The target is a type II toxin-antitoxin system VapC family toxin from Actinomyces.

Target sequence: MIILDTNVISELAKATPDSNVYSWLKSSAPGEVGLTAISMQELWVGVLLLPDGRRRRDLIELITYVEEVYSTVLCPFTLDAAKMTARVLARRRAIGRPISIADAQIAGTCLSGGHILATRNVRDFAGVEGLQVLDPFVIEPRPIDAAAQTQFHSRNGSVDA

Starting minibinder: MSENEREFARAFRIMRRFSKRLALFILRYLVYRRGPAIRDEAIAYFRRHGGPEDVAAFEEAMR

Structure prediction before any mutation:
Amino acid sequence: MIILDTNVISELAKATPDSNVYSWLKSSAPGEVGLTAISMQELWVGVLLLPDGRRRRDLIELITYVEEVYSTVLCPFTLDAAKMTARVLARRRAIGRPISIADAQIAGTCLSGGHILATRNVRDFAGVEGLQVLDPFVIEPRPIDAAAQTQFHSRNGSVDA
Amino acid sequence: MSENEREFARAFRIMRRFSKRLALFILRYLVYRRGPAIRDEAIAYFRRHGGPEDVAAFEEAMR
């Protein structure tokens, strides 16, 4: 499954989303794309920090609707994800390239399920062992390992086996 | 109002409040989850409450 980072989810909520992101998501098979509980947490924090008003209420309705519709492809934060998160955090500290807890938890979730991560912030995940990353804001292979010639963009919606 | 019609009304509100592309992406997944019969119901809903361009956009999103 290809997991959308919070930034990719937020892009779709814009009045005019990036055309590459929309086209890439449309070309993907619907069941091949998923979310993490960590990304939903980040979205909820952002909304709950907004002042009371129409914008806050509208975003709550949107996030609630997304949760209901995508419930079967929403990845929980499991013990296996937590163990992978710990490995990511420890490794990144050891090499002097610390990673935020949220990014490590998203990476750990992807690693525990064998999922590919779709994110704009490919540099934040550079050097995470075993993590496949693609940037849906560009149609080409991941910028981190472009020389590796690994094809992870979802032109036909395939999932690495 | 049917359960499916309530879902289409929610998607139509999202189209008006945020983005047509987001609403169509959500509906694409809803059709996938609930099966192809919901596609025809959504087309009928958009004909009643939107217009030909909404129907065309929905059909394009389902390809």

All structures and outcomes here are computed predictions rather than measurements.

Would E60H give me a better predicted binder than I have now? No, an equivalent one. The glutamate in binder helix 4 forms a salt bridge with target K26. Histidine hydrogen-bonds to that lysine instead, so the charge pairing seems dispensable.

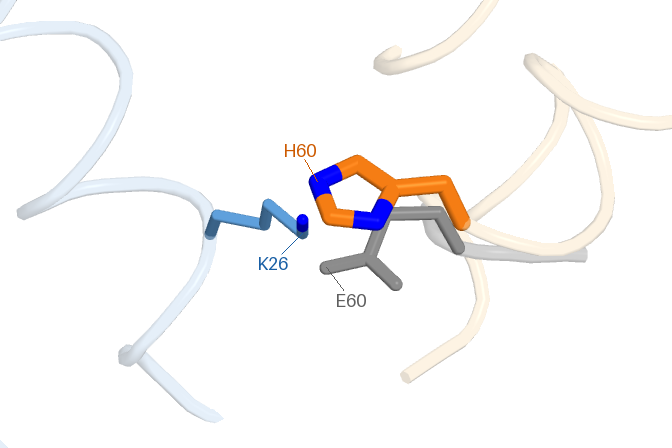
E60H beside target K26, with the old side chain gray, the new one orange and the target blue. In every panel, a dashed line is a polar contact in that particular model; the text follows the consensus of the predictions, so the two can differ.

How does predicted binding shift, if at all, with E60M? It hardly shifts. Methionine keeps only the backbone hydrogen bond to target K26, again suggesting that this side chain matters little. The starting design remains the incumbent.

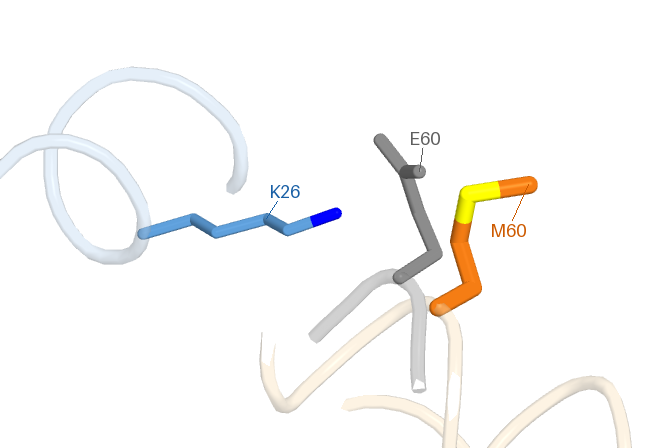
E60M beside target K26.

Is modelled binding lower or higher after E7M + L22K + I26T + R33L? Lower. The variant cannot be placed reliably, so its contacts are unknown. In the incumbent's helix 2, L22 rests against target L12, A13 and L62, and I26 against target Y65, V69 and Y70. Charged or polar replacements probably suit these greasy surfaces poorly, though none is tested alone.

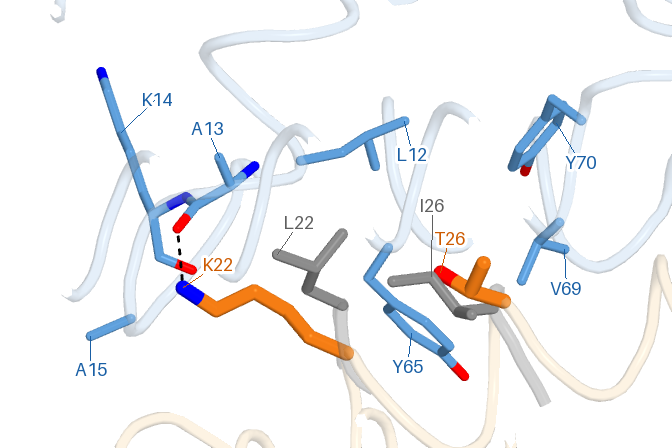
I26T and L22K near target L12, A13, Y65, V69 and Y70.

Would ordering R21E be expected to give me a better binder? Yes, and it becomes the incumbent. This helix 2 position loses its hydrogen bond to the backbone of target P17 but still lies against P17 and Y22. Binder S19 and L30 gain contacts with target P17 and V69, respectively, so the benefit may come from how the helix settles.

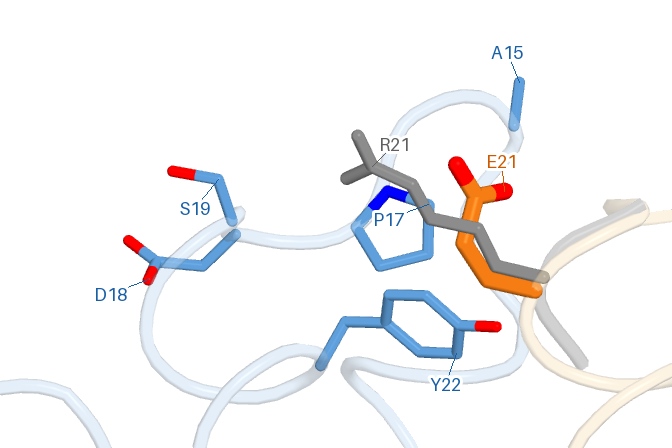
R21E near target P17 and Y22.

Which way does computed binding move, if at all, with R10E + R13L + L22V + R28Q? Sharply downward, leaving no dependable placement. The replacements remove the arginines that pair with target E68 and E61, shrink the binder's hydrophobic L22, and shorten its R28, which reaches the target backbone. Any of these could contribute.

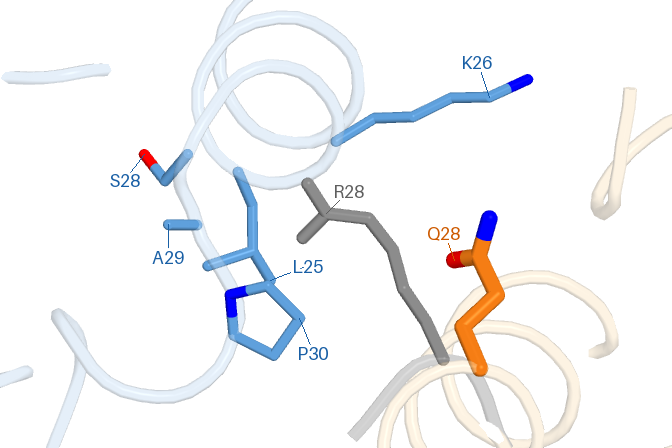
R28Q near target K26, S28 and P30.

Is predicted binding lower or higher after R28L alone? Much lower, and the binding arrangement becomes uncertain. From helix 2, the arginine hydrogen-bonds to the backbone of target K26 and S28 while lying along K26 and P30. A leucine side chain cannot donate those bonds, which likely explains the loss.

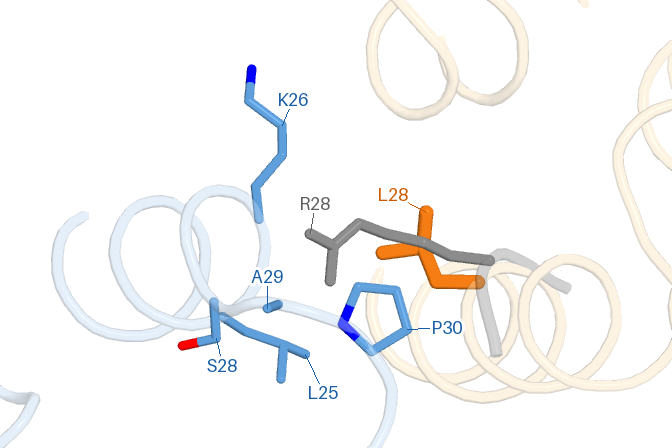
R28L near target K26, S28 and P30.

Would F25L give me a better binder, as modelled? Yes, and it is carried forward. The helix 2 phenylalanine contacts target L12, L25 and Y70; leucine exchanges Y70 for target Y22, while binder I26 picks up Y70. The smaller hydrophobic side chain may let the helix fit more comfortably.

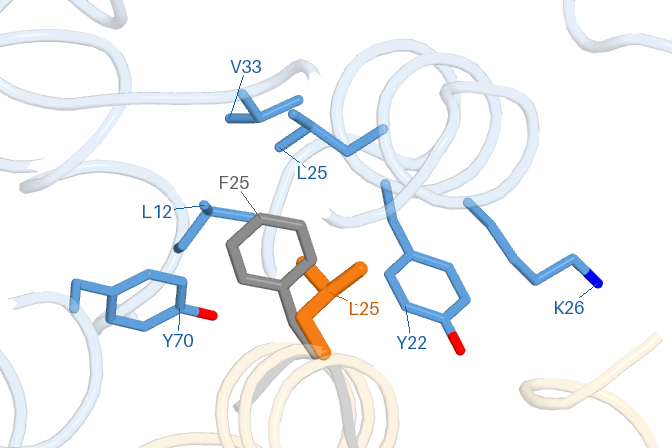
F25L among target L12, Y22, L25 and Y70.

Can you tell me how expected binding responds to S19K + L22H + Y32A + R33Y? It falls steeply, and no trustworthy complex emerges. In the incumbent, loop residue S19 bonds to the backbone of target L12, L22 sits on a hydrophobic patch, and Y32 covers target P30 and G31. With all of these disturbed together, the cause cannot be singled out.

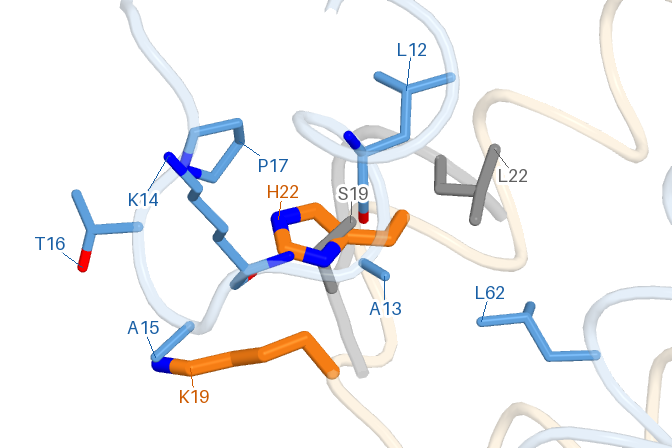
L22H and S19K near target L12, A13, P17 and L62.

Is computed binding lower or higher after A57E? Neither; it is essentially the same, and the incumbent stays. Neither alanine nor glutamate at this helix 4 position makes lasting contact with the target.

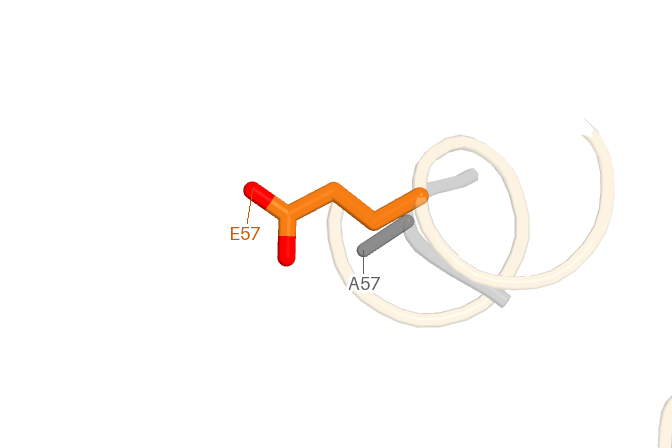
A57E, with no target residue close enough to draw.

Should I expect a better binder from E7F + F18H + L24F + Y29E? No, a worse one. In helix 1, F7 spreads over target Y65, E68 and V69, and H18 adds a bond to the backbone of target D58. Binder F24 finds no steady partner. Binder E29 loses the tyrosine's contacts with target P30 and T72 and brings a charge beside V69 and Y70, a plausible cost that this variant does not isolate.

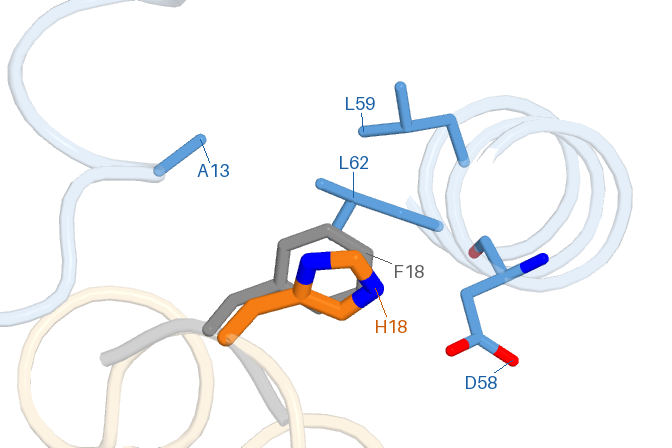
F18H near target D58, L59 and L62.

How does predicted binding shift, if at all, with I14V + F18H + A57E + A61L? It shifts strongly upward, giving a new incumbent. In helix 1, V14 retains contact with target L62 and Y65, while H18 still lies against target D58, L59 and L62 and adds a hydrogen bond to the D58 backbone. In helix 4, E57 bonds to target Y22 and L61 leans on target K26. Adding polar bonds while preserving packing may help, but the credit belongs to the group; A57E alone makes no clear difference.

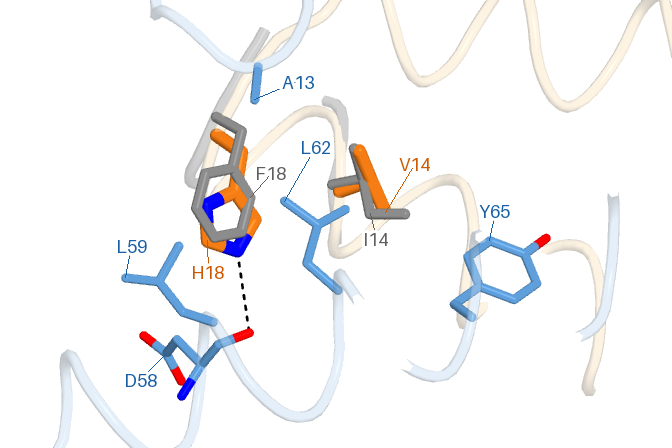
F18H and I14V near target D58, L59, L62 and Y65.

Is modelled binding lower or higher after F58L? Neither, so the replacement is left behind. This helix 4 position has no persistent target contact with either side chain.

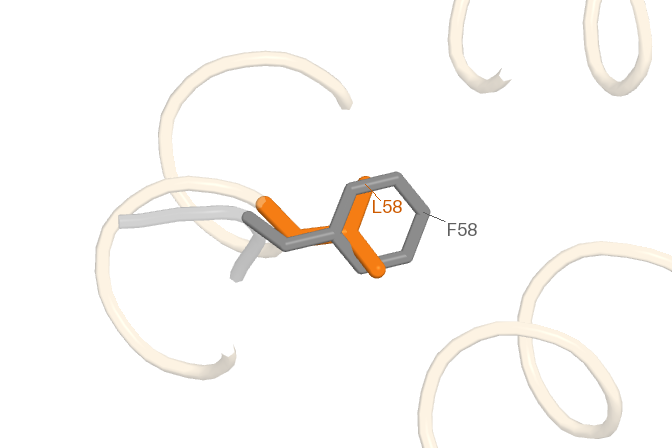
F58L, with no target residue near enough to show.

Would Y29E on its own give me a better predicted binder? No, a worse one. The helix 2 tyrosine nestles against target P30, V69 and Y70 and hydrogen-bonds to T72. Glutamate reaches the backbone of target G31 but gives up P30 and T72, and binder I26 loses target Y70. The site appears to prefer a ring with a polar tip to a charge.

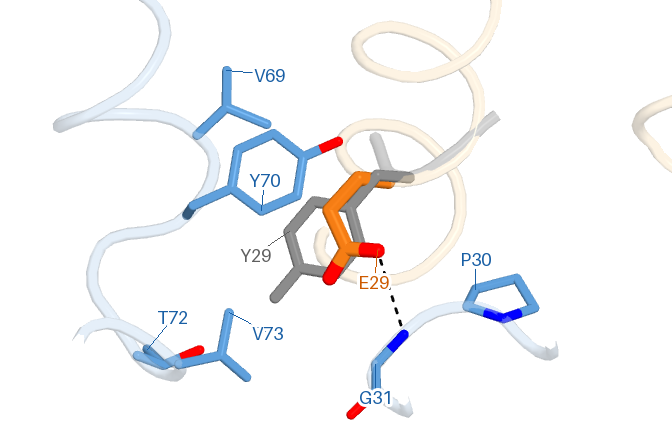
Y29E among target P30, G31, V69, Y70 and T72.

What happens to computed binding with E7H? It stays about level, and the incumbent holds. Histidine keeps this helix 1 position's packing and backbone hydrogen bond with target Y65, so the glutamate's additional bond seems unimportant.

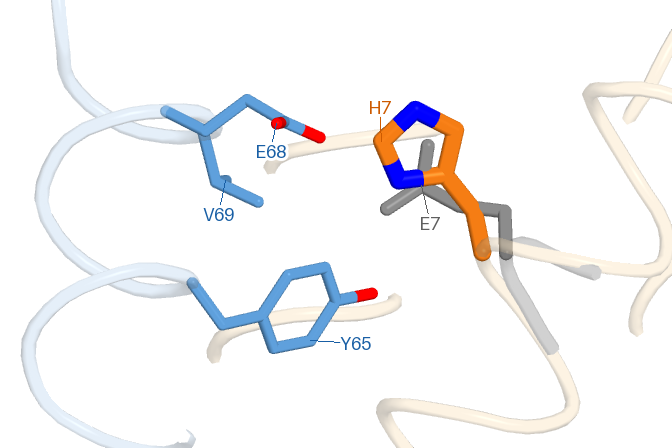
E7H near target Y65, E68 and V69.

Is predicted binding lower or higher after E7F + L24F + F46L + G50A? Higher, and the whole set is kept. Binder F7 holds on to target Y65 and extends to V69, while F24, like the leucine before it, only grazes target Y22. Binder L46 in helix 3 and A50 in a loop make no regular target contact. Wider hydrophobic coverage could help, as could changes within the binder.

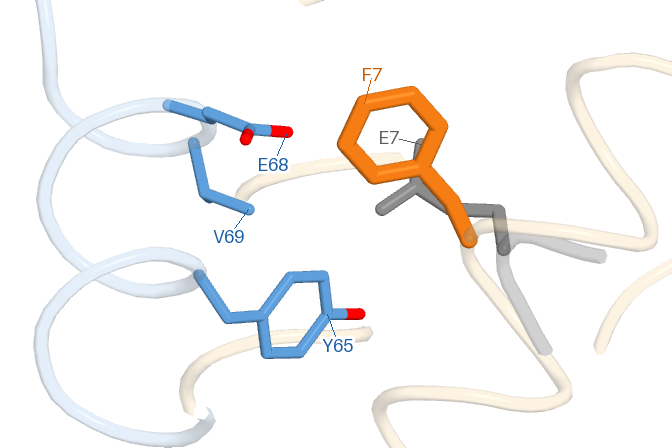
E7F near target Y65, E68 and V69.

Would ordering F24I be expected to improve my binder? No, it gives a worse one. Both side chains merely brush target Y22, so direct contacts do not explain the result. Elsewhere, binder L22 loses target L62 while binder E57 gains target Y22 and K26, perhaps reflecting a shift in seating.

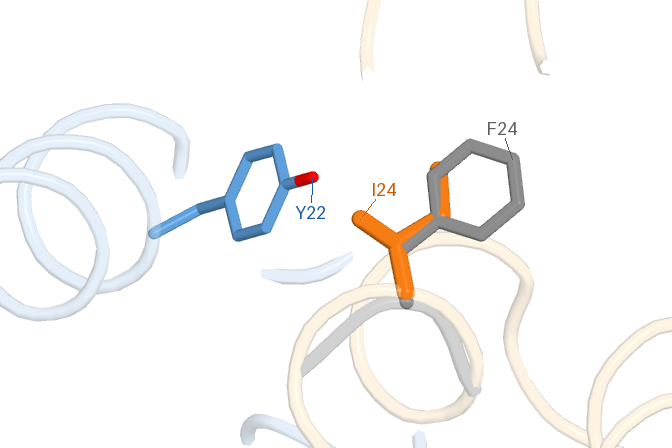
F24I beside target Y22.

How does modelled binding change, if at all, with R10F? It shifts downward. The helix 1 arginine lies on target Y65 and forms a salt bridge with E68. Phenylalanine contacts target L62 and Y65 but cannot pair with the acid. Binder R6 takes over that bridge, yet binder F7 and A11 lose their backbone bonds to target Y65, suggesting a poorer fit for the helix.

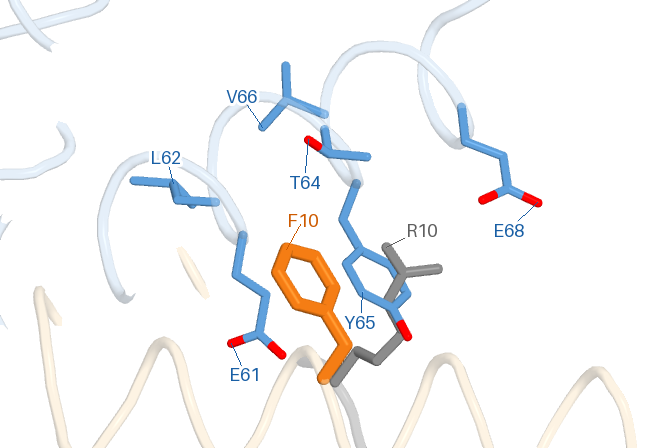
R10F near target L62, Y65 and E68.

Is computed binding lower or higher after R28A? Far lower, with no credible docking. Alanine cannot reproduce the arginine's hydrogen bonds to the backbone of target L25, K26 and S28. Since the bulkier leucine also fares badly, long polar reach seems to be what counts.

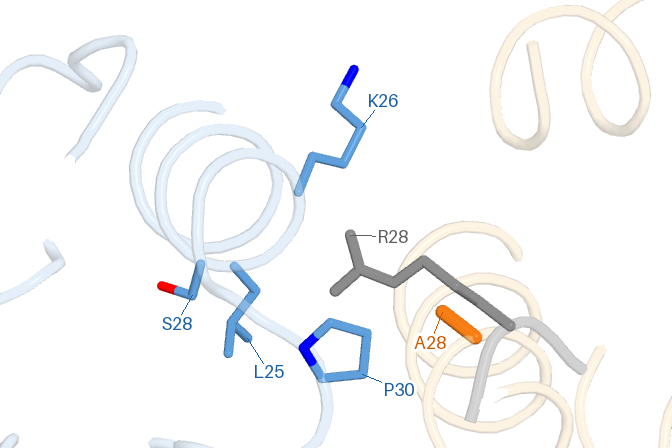
R28A laid onto the incumbent's pose, near target L25, K26, S28 and P30.

Would R10K + L22E + L25V + L61W give me a better predicted binder? No, a much worse one, whose position on the target is unresolved. In the incumbent's arrangement, E22 would press a charge against target L12, A13 and L62, and V25 would have less reach toward target Y22 and L25. The replacements facing target E68 and K26 may also contribute.

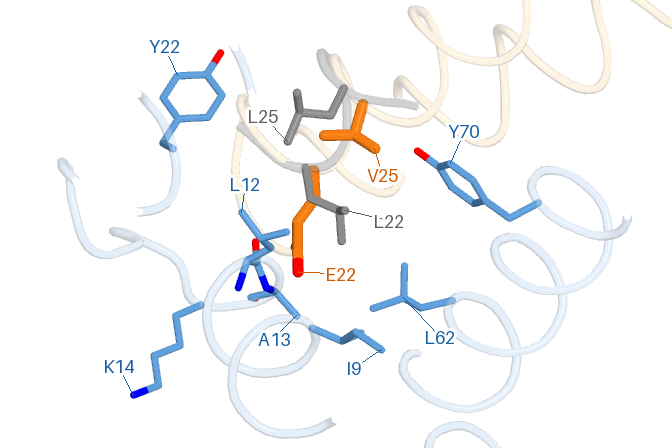
L25V and L22E laid onto the incumbent's pose, near target L12, A13, Y22 and L62.

The best design overall carries E7F + I14V + F18H + R21E + L24F + F25L + F46L + G50A + A57E + A61L. It is predicted to bind far better than the start, with a confidently modelled interface.

Final sequence: MSENERFFARAFRVMRRHSKELAFLILRYLVYRRGPAIRDEAIAYLRRHAGPEDVAEFEELMR

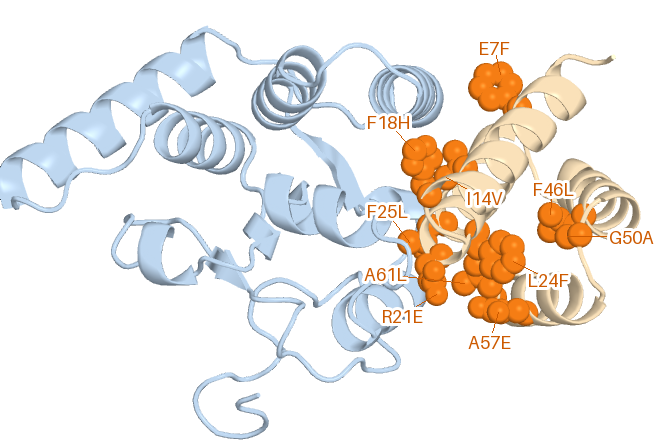
The final complex, with the target pale blue, the binder pale orange and side chains that differ from the start as orange spheres.

So what does this target want? In binder helix 2, the predictions favor arginine at 28 to bond with the target backbone, tyrosine at 29 to span target P30, V69, Y70 and T72, leucine over phenylalanine at 25, and glutamate over arginine at 21. Hydrophobic L22 and I26 also look worth keeping, though they are only replaced in groups.

In helix 1, the favored design sets R10, R13 and R17 against the target's acidic E68, E61 and D58. Its F7, V14 and H18, each adopted alongside other replacements, cover the target surface around L59, L62, Y65 and V69. Binder positions 58 and 60 tolerate the changes tried. The predictions argue against leucine or alanine at 28, glutamate at 29, phenylalanine at 10, isoleucine at 24 and, less certainly, charged or polar side chains at 22.